Client: The target is an ArsR/SmtB family transcription factor from Fibrella forsythiae: MPYQPTSTFEQAAYLLKGIAHPLRMQILKLLEQTPGLSVTDLMDRLQAEQSLVSHHLTRMRRKGLVVAEREGKNAYYSLSDQRFVTIIDLILDSRQLKALLGKAARGLAT

The starting binder is a nanobody, numbered sequentially along its chain: QVQLVESGGGLVQVGGSLRLSCVVSGSIDSGYSMGWYRQAPGKRREMVADITANGGTRYAGSVKGRFTISRDNAKKTSYLQMNNVKPEDTGVYYCRLIFGRIYWGQGTQVTVSS

Backbone model:
């Protein structure tokens, strides 16, 4: 079989880097639950400033993680594909993450 | 290749009901979302209803309480149940699919007669 080009894995890594941020993961989870959220809707849900939410939405849209649709003067954002949230959920359910959270919660003494 | 086929449009009396259907055909995974948009003569296309892969919904304020979007994942079909229709509901109704990108149907005419 021909080997898979390195550009394939570079593109996959580029996409995963687009997800790998706490606020972006939260945005993607919210968009799974409710289609078509505006920047204002996301600001309220996340308790985050407009410039920060807009910054992350722009970056995720460029990478194809979300789509934007205009309705009047507002843009509404939706997941492009459920599988981006599935990746997040697999990580959230992992034993490795649960162990890290357990350590953080106990405040290990040194 | 993904295709959207709308059906169920037609003439309906004020206060009546109509059910629109949109069937997705072609090679597609289950992670898609679906929605309905409409365009009245001389107006911009507007969102009517939207439904996520997991069943979360959103409605335009003008149709909330009167229209219901649903989906049958086994049939790859979205439905728009239109109840208590008004003259302002007249227009061409478009099925819209999101799966990586946005796909549009050809549209089906709904005409509300008084």
């Amino acid at each position: 079989m021909p080997y898979q080009p390195t550009s394939t894995f570079e593109q996959a890594a580029y996409l995963l880097k687009g997800i790998a941020h706490p606020l972006r993961m939260q945005i993607l989870k919210l968009l799974e639950q409710t289609p078509g959220l505006s920047v204002t809707d996301l600001m309220d849900r996340l308790q985050a400033e407009q410039s920060l939410v807009s910054h992350h939405l722009t970056r995720m849209r460029r990478k194809g993680l979300v789509v934007a649709e205009r309705e009047g003067k507002n843009a509404y954002y939706s997941l492009s594909d459920q599988r981006f949230v599935t990746i997040i959920d697999l990580i959230l359910d992992s034993r490795q993450l649960k162990a890290l959270l357990g350590k953080a919660a106990r405040g290990l003494a040194t | 290749q993904v295709q959207l086929v709308e059906s169920g449009g037609g003439l309906v009396q004020v206060g009546g009901s109509l059910r629109l259907s949109c069937v997705v055909s072609g090679s597609i995974d289950s992670g898609y979302s679906m929605g309905w948009y409409r365009q009245a003569p001389g107006k911009r296309r507007e969102m009517v209803a939207d439904i996520t892969a997991n069943g979360g919904t959103r409605y335009a304020g003008s149709v909330k309480g009167r229209f219901t979007i649903s989906r049958d994942n086994a049939k790859k079909t979205s439905y728009l149940q239109m109840n208590n229709v008004k003259p302002e509901d007249t227009g061409v109704y478009y099925c819209r699919l999101i799966f990586g990108r946005i796909y549009w149907g050809q549209g089906t005419q709904v005409t509300v007669s008084s």

Consultant: Every structure and binding outcome here is a computed prediction, not a measurement.

Client: The first step changes the binder's Gly100 to Lys, in CDR3. How would you characterise its impact on the bound state?

Consultant: The bound state is predicted to be destabilised. Gly100 makes a backbone-to-backbone hydrogen bond with the target's Ser80, and with lysine the binder cannot be placed reliably. Such a close approach may leave little room for a side chain. The starting design remains the incumbent, the best so far and the basis for the next change.

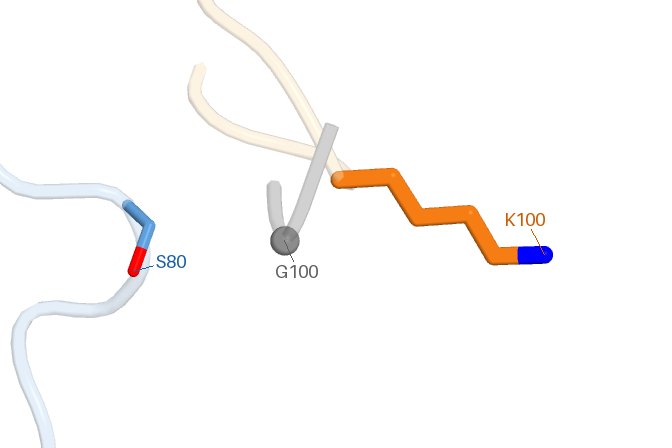
Gly100 to Lys beside target Ser80, with the old side chain in gray, the new one in orange and target residues in blue. Only one of the repeated predictions is pictured each time, with dashes for its possible hydrogen bonds; a bond that most other predictions lack is treated as absent in the text.

Client: Does Thr52 to Tyr, in CDR2, improve binding, or is it a liability?

Consultant: It's a predicted liability, so threonine stays. Thr52 hydrogen bonds to the backbone of the target's Glu32 and rests against its Pro35. Tyrosine yields no dependable complex, perhaps because its ring is too bulky and holds the hydroxyl too far out.

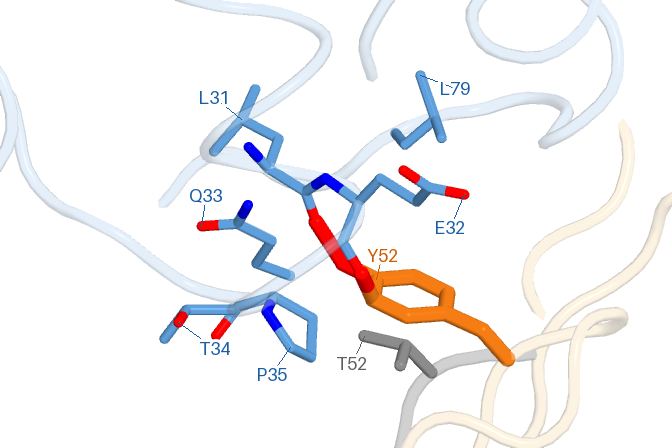
Thr52 to Tyr, with target Leu31 through Pro35 and Leu79.

Client: Describe what Arg58 to Tyr, also in CDR2, does to predicted affinity.

Consultant: Predicted affinity falls, and the incumbent stands. Arg58 lies against the target's Pro35 and Gly36, hydrogen bonds to their backbone and forms a salt bridge with its Glu71. With tyrosine the arrangement is uncertain. A neutral ring probably cannot replace arginine's reach and multiple hydrogen bond donors.

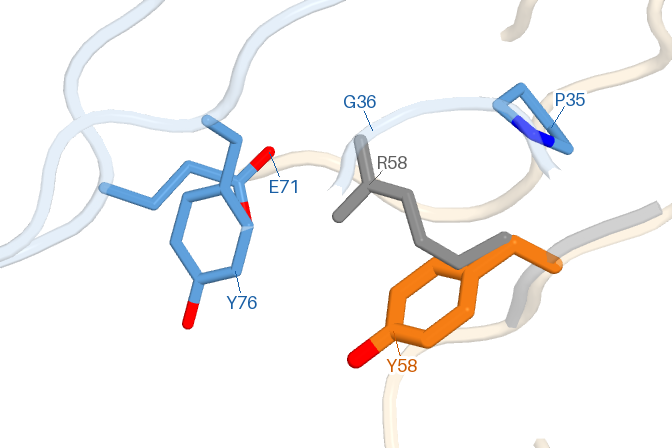
Arg58 to Tyr, overlaid on the earlier design's pose, with target Pro35, Gly36, Glu71 and Tyr76.

Client: What's the verdict on Asn54 to Thr, in the same loop?

Consultant: Favourable: predicted binding improves, and this becomes the incumbent. Asparagine hydrogen bonds to the target's Glu32, whereas threonine packs against it. Elsewhere, binder Thr52 gains packing with Glu32 and binder Phe99 with target Asp81, while binder Met47 loses contact with target Glu71. Threonine's methyl group may suit the hydrocarbon stem of Glu32.

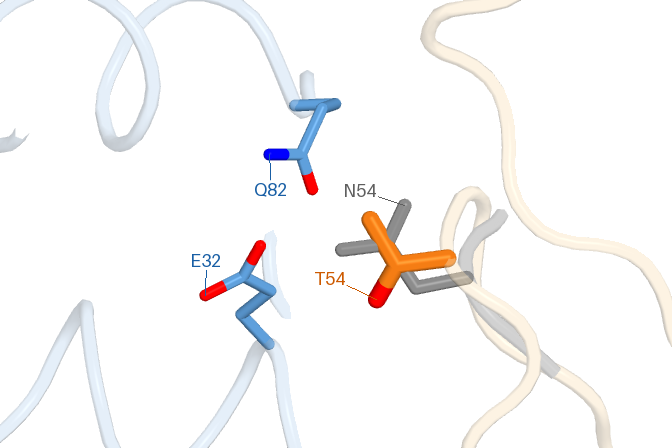
Asn54 to Thr, with target Glu32 and Gln82.

Client: Should I be worried or hopeful about Arg58 to Asn?

Consultant: Worried: binding is predicted to worsen greatly, so arginine stays. Its hold on the target's Pro35, Gly36 and Glu71 gives way to a complex too uncertain to interpret. Asparagine can donate hydrogen bonds, but it is uncharged and probably too short to span those partners.

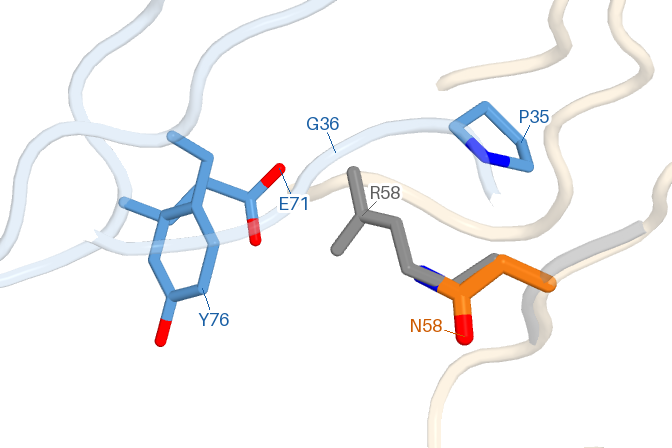
Arg58 to Asn, overlaid on the earlier design's pose, with target Pro35, Gly36, Glu71 and Tyr76.

Client: How does Ala53 to Tyr, in CDR2, affect the bound state?

Consultant: The modelled bound state is stabilised, and Tyr53 joins Thr54 in the incumbent. Both alanine and tyrosine sit against the target's Gln82, but the ring plausibly covers more of it than a methyl group can. The gain comes despite the loss of a salt bridge between binder Asp29 and target Arg83.

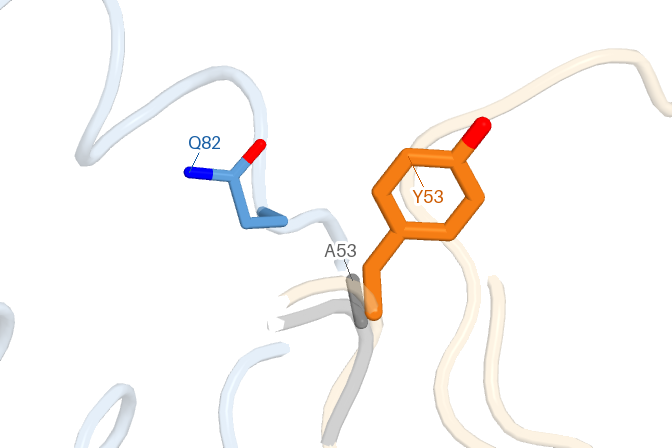
Ala53 to Tyr, with target Gln82.

Client: Is Ser30 to Leu, in CDR1, an improvement or a liability?

Consultant: It's predicted to be a liability and is dropped. Serine only grazes the target's Arg83, while leucine packs against it. Added contact evidently isn't enough, and the contacts alone don't explain the decline.

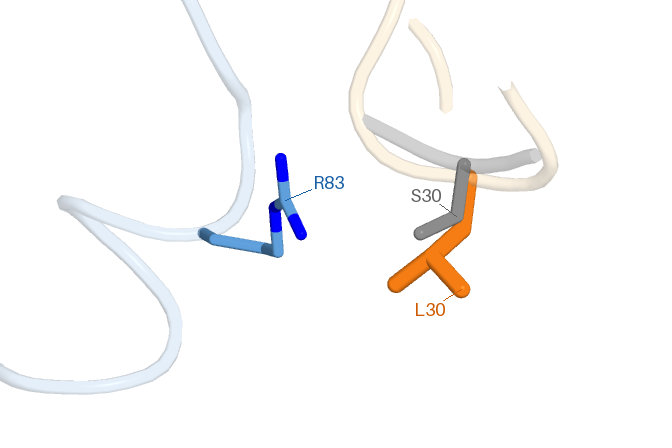
Ser30 to Leu, with target Arg83.

Client: What happens to predicted affinity with Arg96 to Tyr, in CDR3?

Consultant: Predicted affinity falls sharply, so the incumbent is kept. Arg96 lies against the target's Glu69 and forms a salt bridge with it, and the tyrosine variant finds no convincing placement. The charge may matter doubly, because the binder's own Asp50 is near Glu69 and arginine could ease their repulsion.

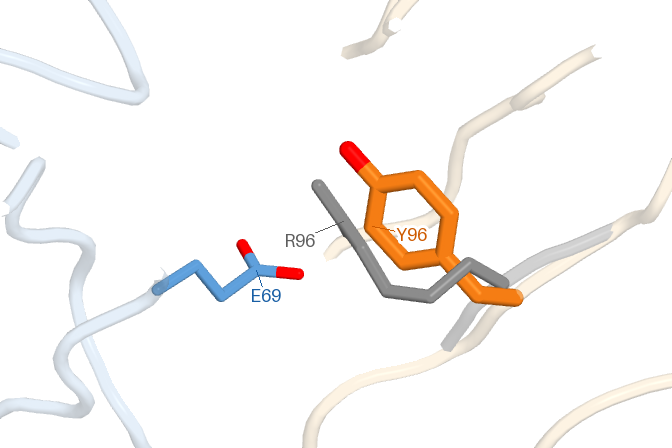
Arg96 to Tyr, overlaid on the earlier design's pose, with target Glu69.

Client: What's your verdict on Gly56 to Val, in CDR2?

Consultant: Unfavourable, with much weaker predicted binding, so glycine stays. Gly56 just brushes the target's Glu32, Gln33 and Pro35, yet valine leaves the binder's position in doubt. The loop may need a backbone shape that is easy for glycine and hard for a beta-branched residue.

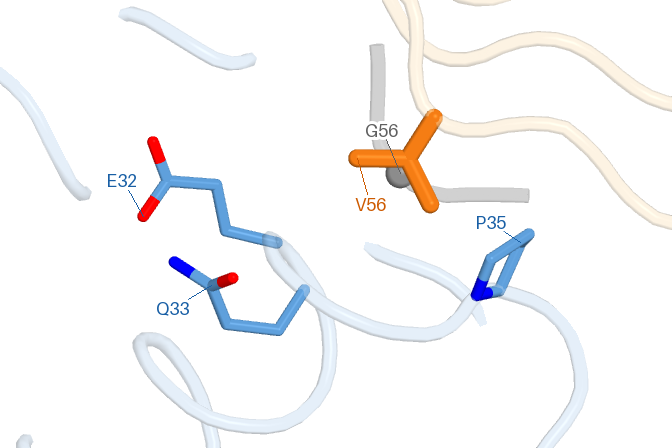
Gly56 to Val, with target Glu32, Gln33 and Pro35.

Client: The next step is Gly31 to Arg, in CDR1. Is that cause for hope or concern?

Consultant: Concern: binding is expected to be far worse, and the change is discarded. Gly31 pairs its backbone with that of the target's Gln82 through a hydrogen bond. Arginine gives no trustworthy complex, possibly because a large side chain obstructs that close approach.

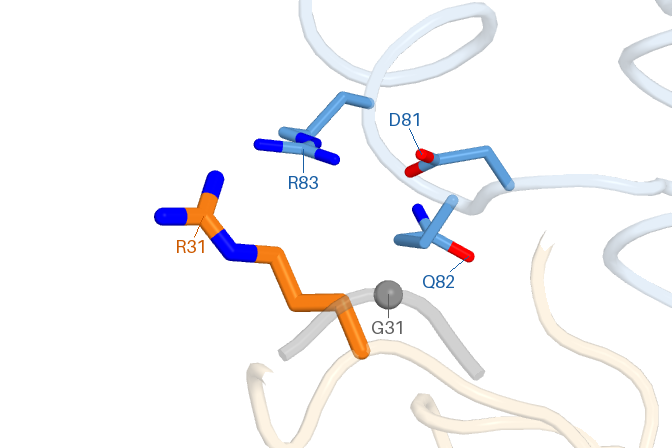
Gly31 to Arg, with target Asp81, Gln82 and Arg83.

Client: How would you characterise the impact of Ser30 to Trp?

Consultant: The bound state is predicted to be stabilised, and the incumbent now carries Trp30, Tyr53 and Thr54. Where serine hardly reaches the target's Arg83, tryptophan lies against both Gln82 and Arg83 and adds a backbone hydrogen bond to Arg83. Binder Asp29 also regains its salt bridge with Arg83. Since leucine fares worse here, I infer that the broad aromatic face matters more than hydrophobicity alone, as such rings suit the flat ends of arginine and glutamine.

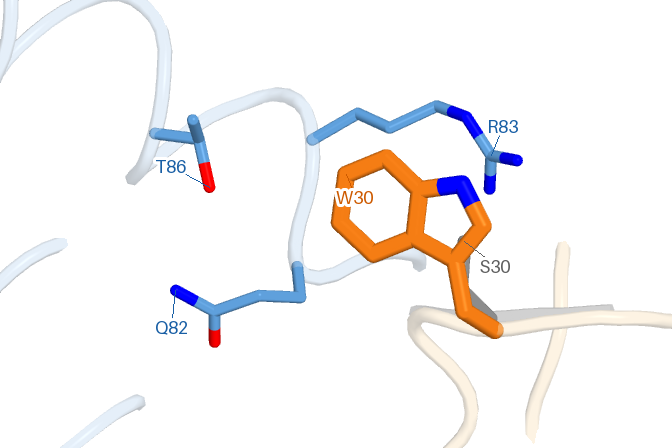
Ser30 to Trp, with target Gln82, Arg83 and Thr86.

Client: On this new incumbent, does Arg58 to Asn help or hurt?

Consultant: It's again a severe predicted liability and isn't kept. Arg58 now lacks its salt bridge to target Glu71 but still packs and hydrogen bonds at the target's Pro35 and Gly36. Asparagine still leaves the complex unresolved, which suggests that the hold on this loop matters in its own right.

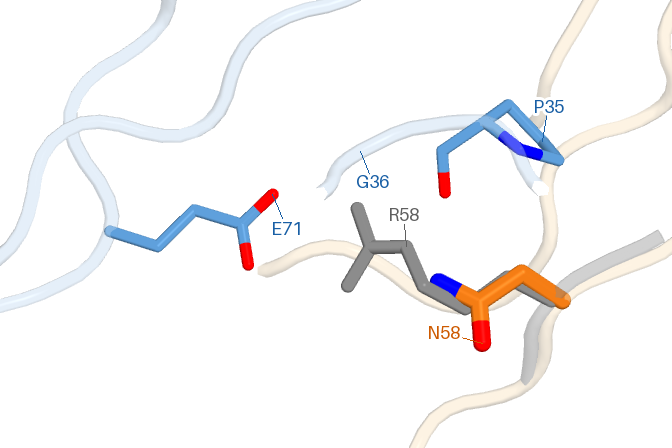
Arg58 to Asn, overlaid on the earlier design's pose, with target Pro35, Gly36 and Glu71.

Client: Describe the effect of Gly56 to Tyr on predicted affinity.

Consultant: Predicted affinity falls, so Gly56 remains. Tyrosine turns glycine's faint contact into packing against the target's Glu32 and Gln33, but binder Thr54 loses its packing with Glu32. The smaller valine causes a larger setback, so backbone preference seems a better explanation than size alone.

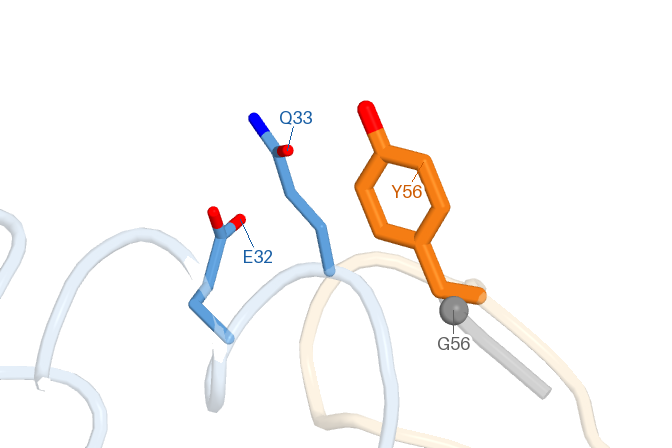
Gly56 to Tyr, with target Glu32 and Gln33.

Client: And the verdict on Arg101 to Glu, in CDR3?

Consultant: Neutral. Predicted binding is about the same, and the incumbent keeps arginine. Either residue merely skims the target's Val67, which probably explains why even reversing the charge matters so little.

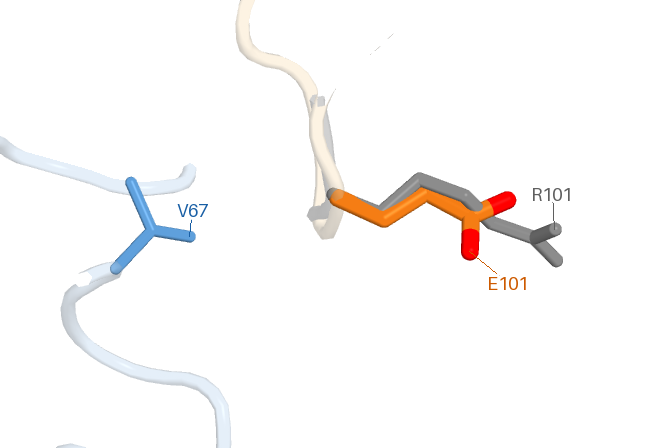
Arg101 to Glu, with target Val67.

Client: Should Gly31 to Trp encourage me or worry me?

Consultant: It should worry you: binding is predicted to worsen greatly, so glycine is retained. The backbone hydrogen bond to target Gln82 disappears, and tryptophan scarcely meets that residue. Binder Asp29 and Trp30 lose their salt bridge and backbone hydrogen bond to target Arg83, and binder Thr54 loses a hydrogen bond it now makes to target Glu32. As with arginine, bulk here seems to dislodge the loop.

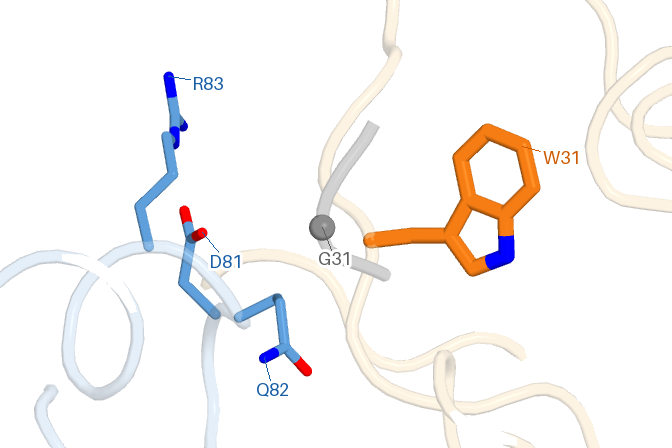
Gly31 to Trp, with target Asp81, Gln82 and Arg83.

Client: What is the impact of Thr57 to Ser, in CDR2, on the bound state?

Consultant: The modelled bound state is essentially unaltered, and the change isn't adopted. Threonine has only glancing contact with the target's Gln33, Thr34 and Pro35, and serine keeps that with Gln33 and Pro35. The methyl group appears to contribute little.

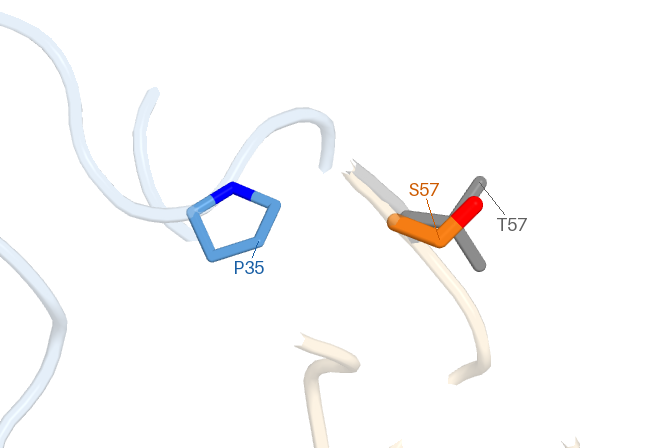
Thr57 to Ser, with target Pro35.

Client: Does Ile102 to Met, in CDR3, improve binding, or is it a liability?

Consultant: It's a large predicted liability, so isoleucine stays. Both residues rest against the target's Val67 and Glu69. Binder Tyr37 gains packing with Glu69, but binder Trp30 and Thr54 lose theirs with target Gln82 and Glu32, respectively. The longer, more flexible methionine may shift the whole binder, though the local contacts don't explain so large a drop.

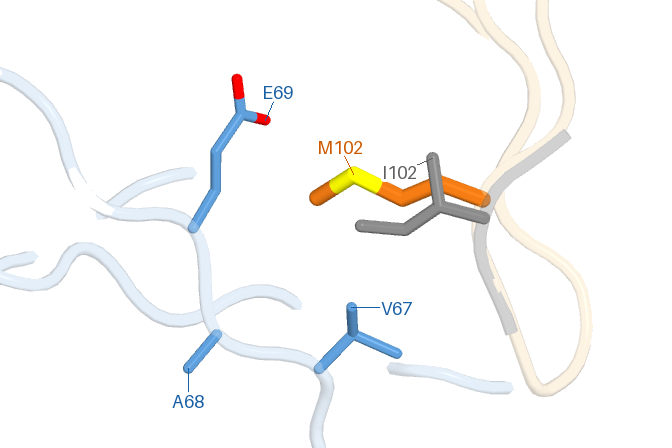
Ile102 to Met, with target Val67, Ala68 and Glu69.

Client: Which design comes out best overall?

Consultant: The one combining Ser30 to Trp, Ala53 to Tyr and Asn54 to Thr. It is predicted to bind far better than the start, with moderate confidence in the interface. Its sequence is: QVQLVESGGGLVQVGGSLRLSCVVSGSIDWGYSMGWYRQAPGKRREMVADITYTGGTRYAGSVKGRFTISRDNAKKTSYLQMNNVKPEDTGVYYCRLIFGRIYWGQGTQVTVSS

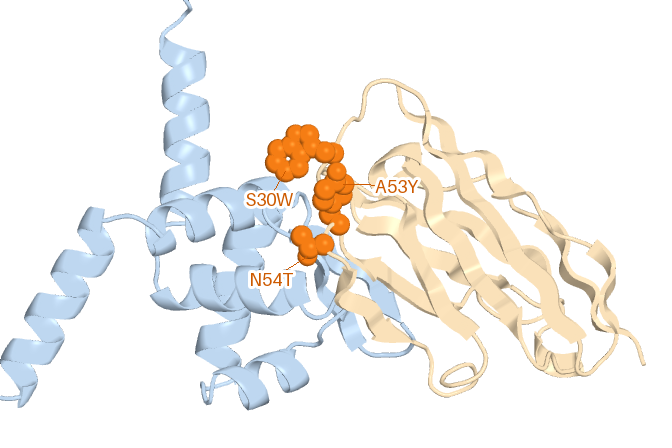
The whole final complex, with the target in pale blue, the binder in pale orange and the side chains that differ from the start as orange spheres.

Client: So what does this target want from a binder?

Consultant: The predictions favour contact with three patches. Along the target's Ser80 to Arg83, they favour aromatic rings at binder positions 30 and 53, supported by Asp29's salt bridge and Phe99's packing, with Gly31 and Gly100 making backbone hydrogen bonds. Along the target's Glu32 to Gly36, they favour compact threonines at binder positions 52 and 54, glycine at 56 and arginine's long reach at 58. At the target's Val67 and Glu69, they favour a positive charge at binder position 96 and branched, hydrophobic isoleucine at 102. Binder Tyr37 and Ile98 also contact that patch, but no step tests them.

The predictions disfavour bulk at those three glycines, tyrosine in place of Thr52, Arg58 or Arg96, asparagine at 58, leucine at 30 and methionine at 102. Binder positions 57 and 101 tolerate the one change tried at each. Overall, they favour adding aromatic surface against the target's Gln82 and Arg83 while preserving the backbone hydrogen bonds and both anchoring arginines.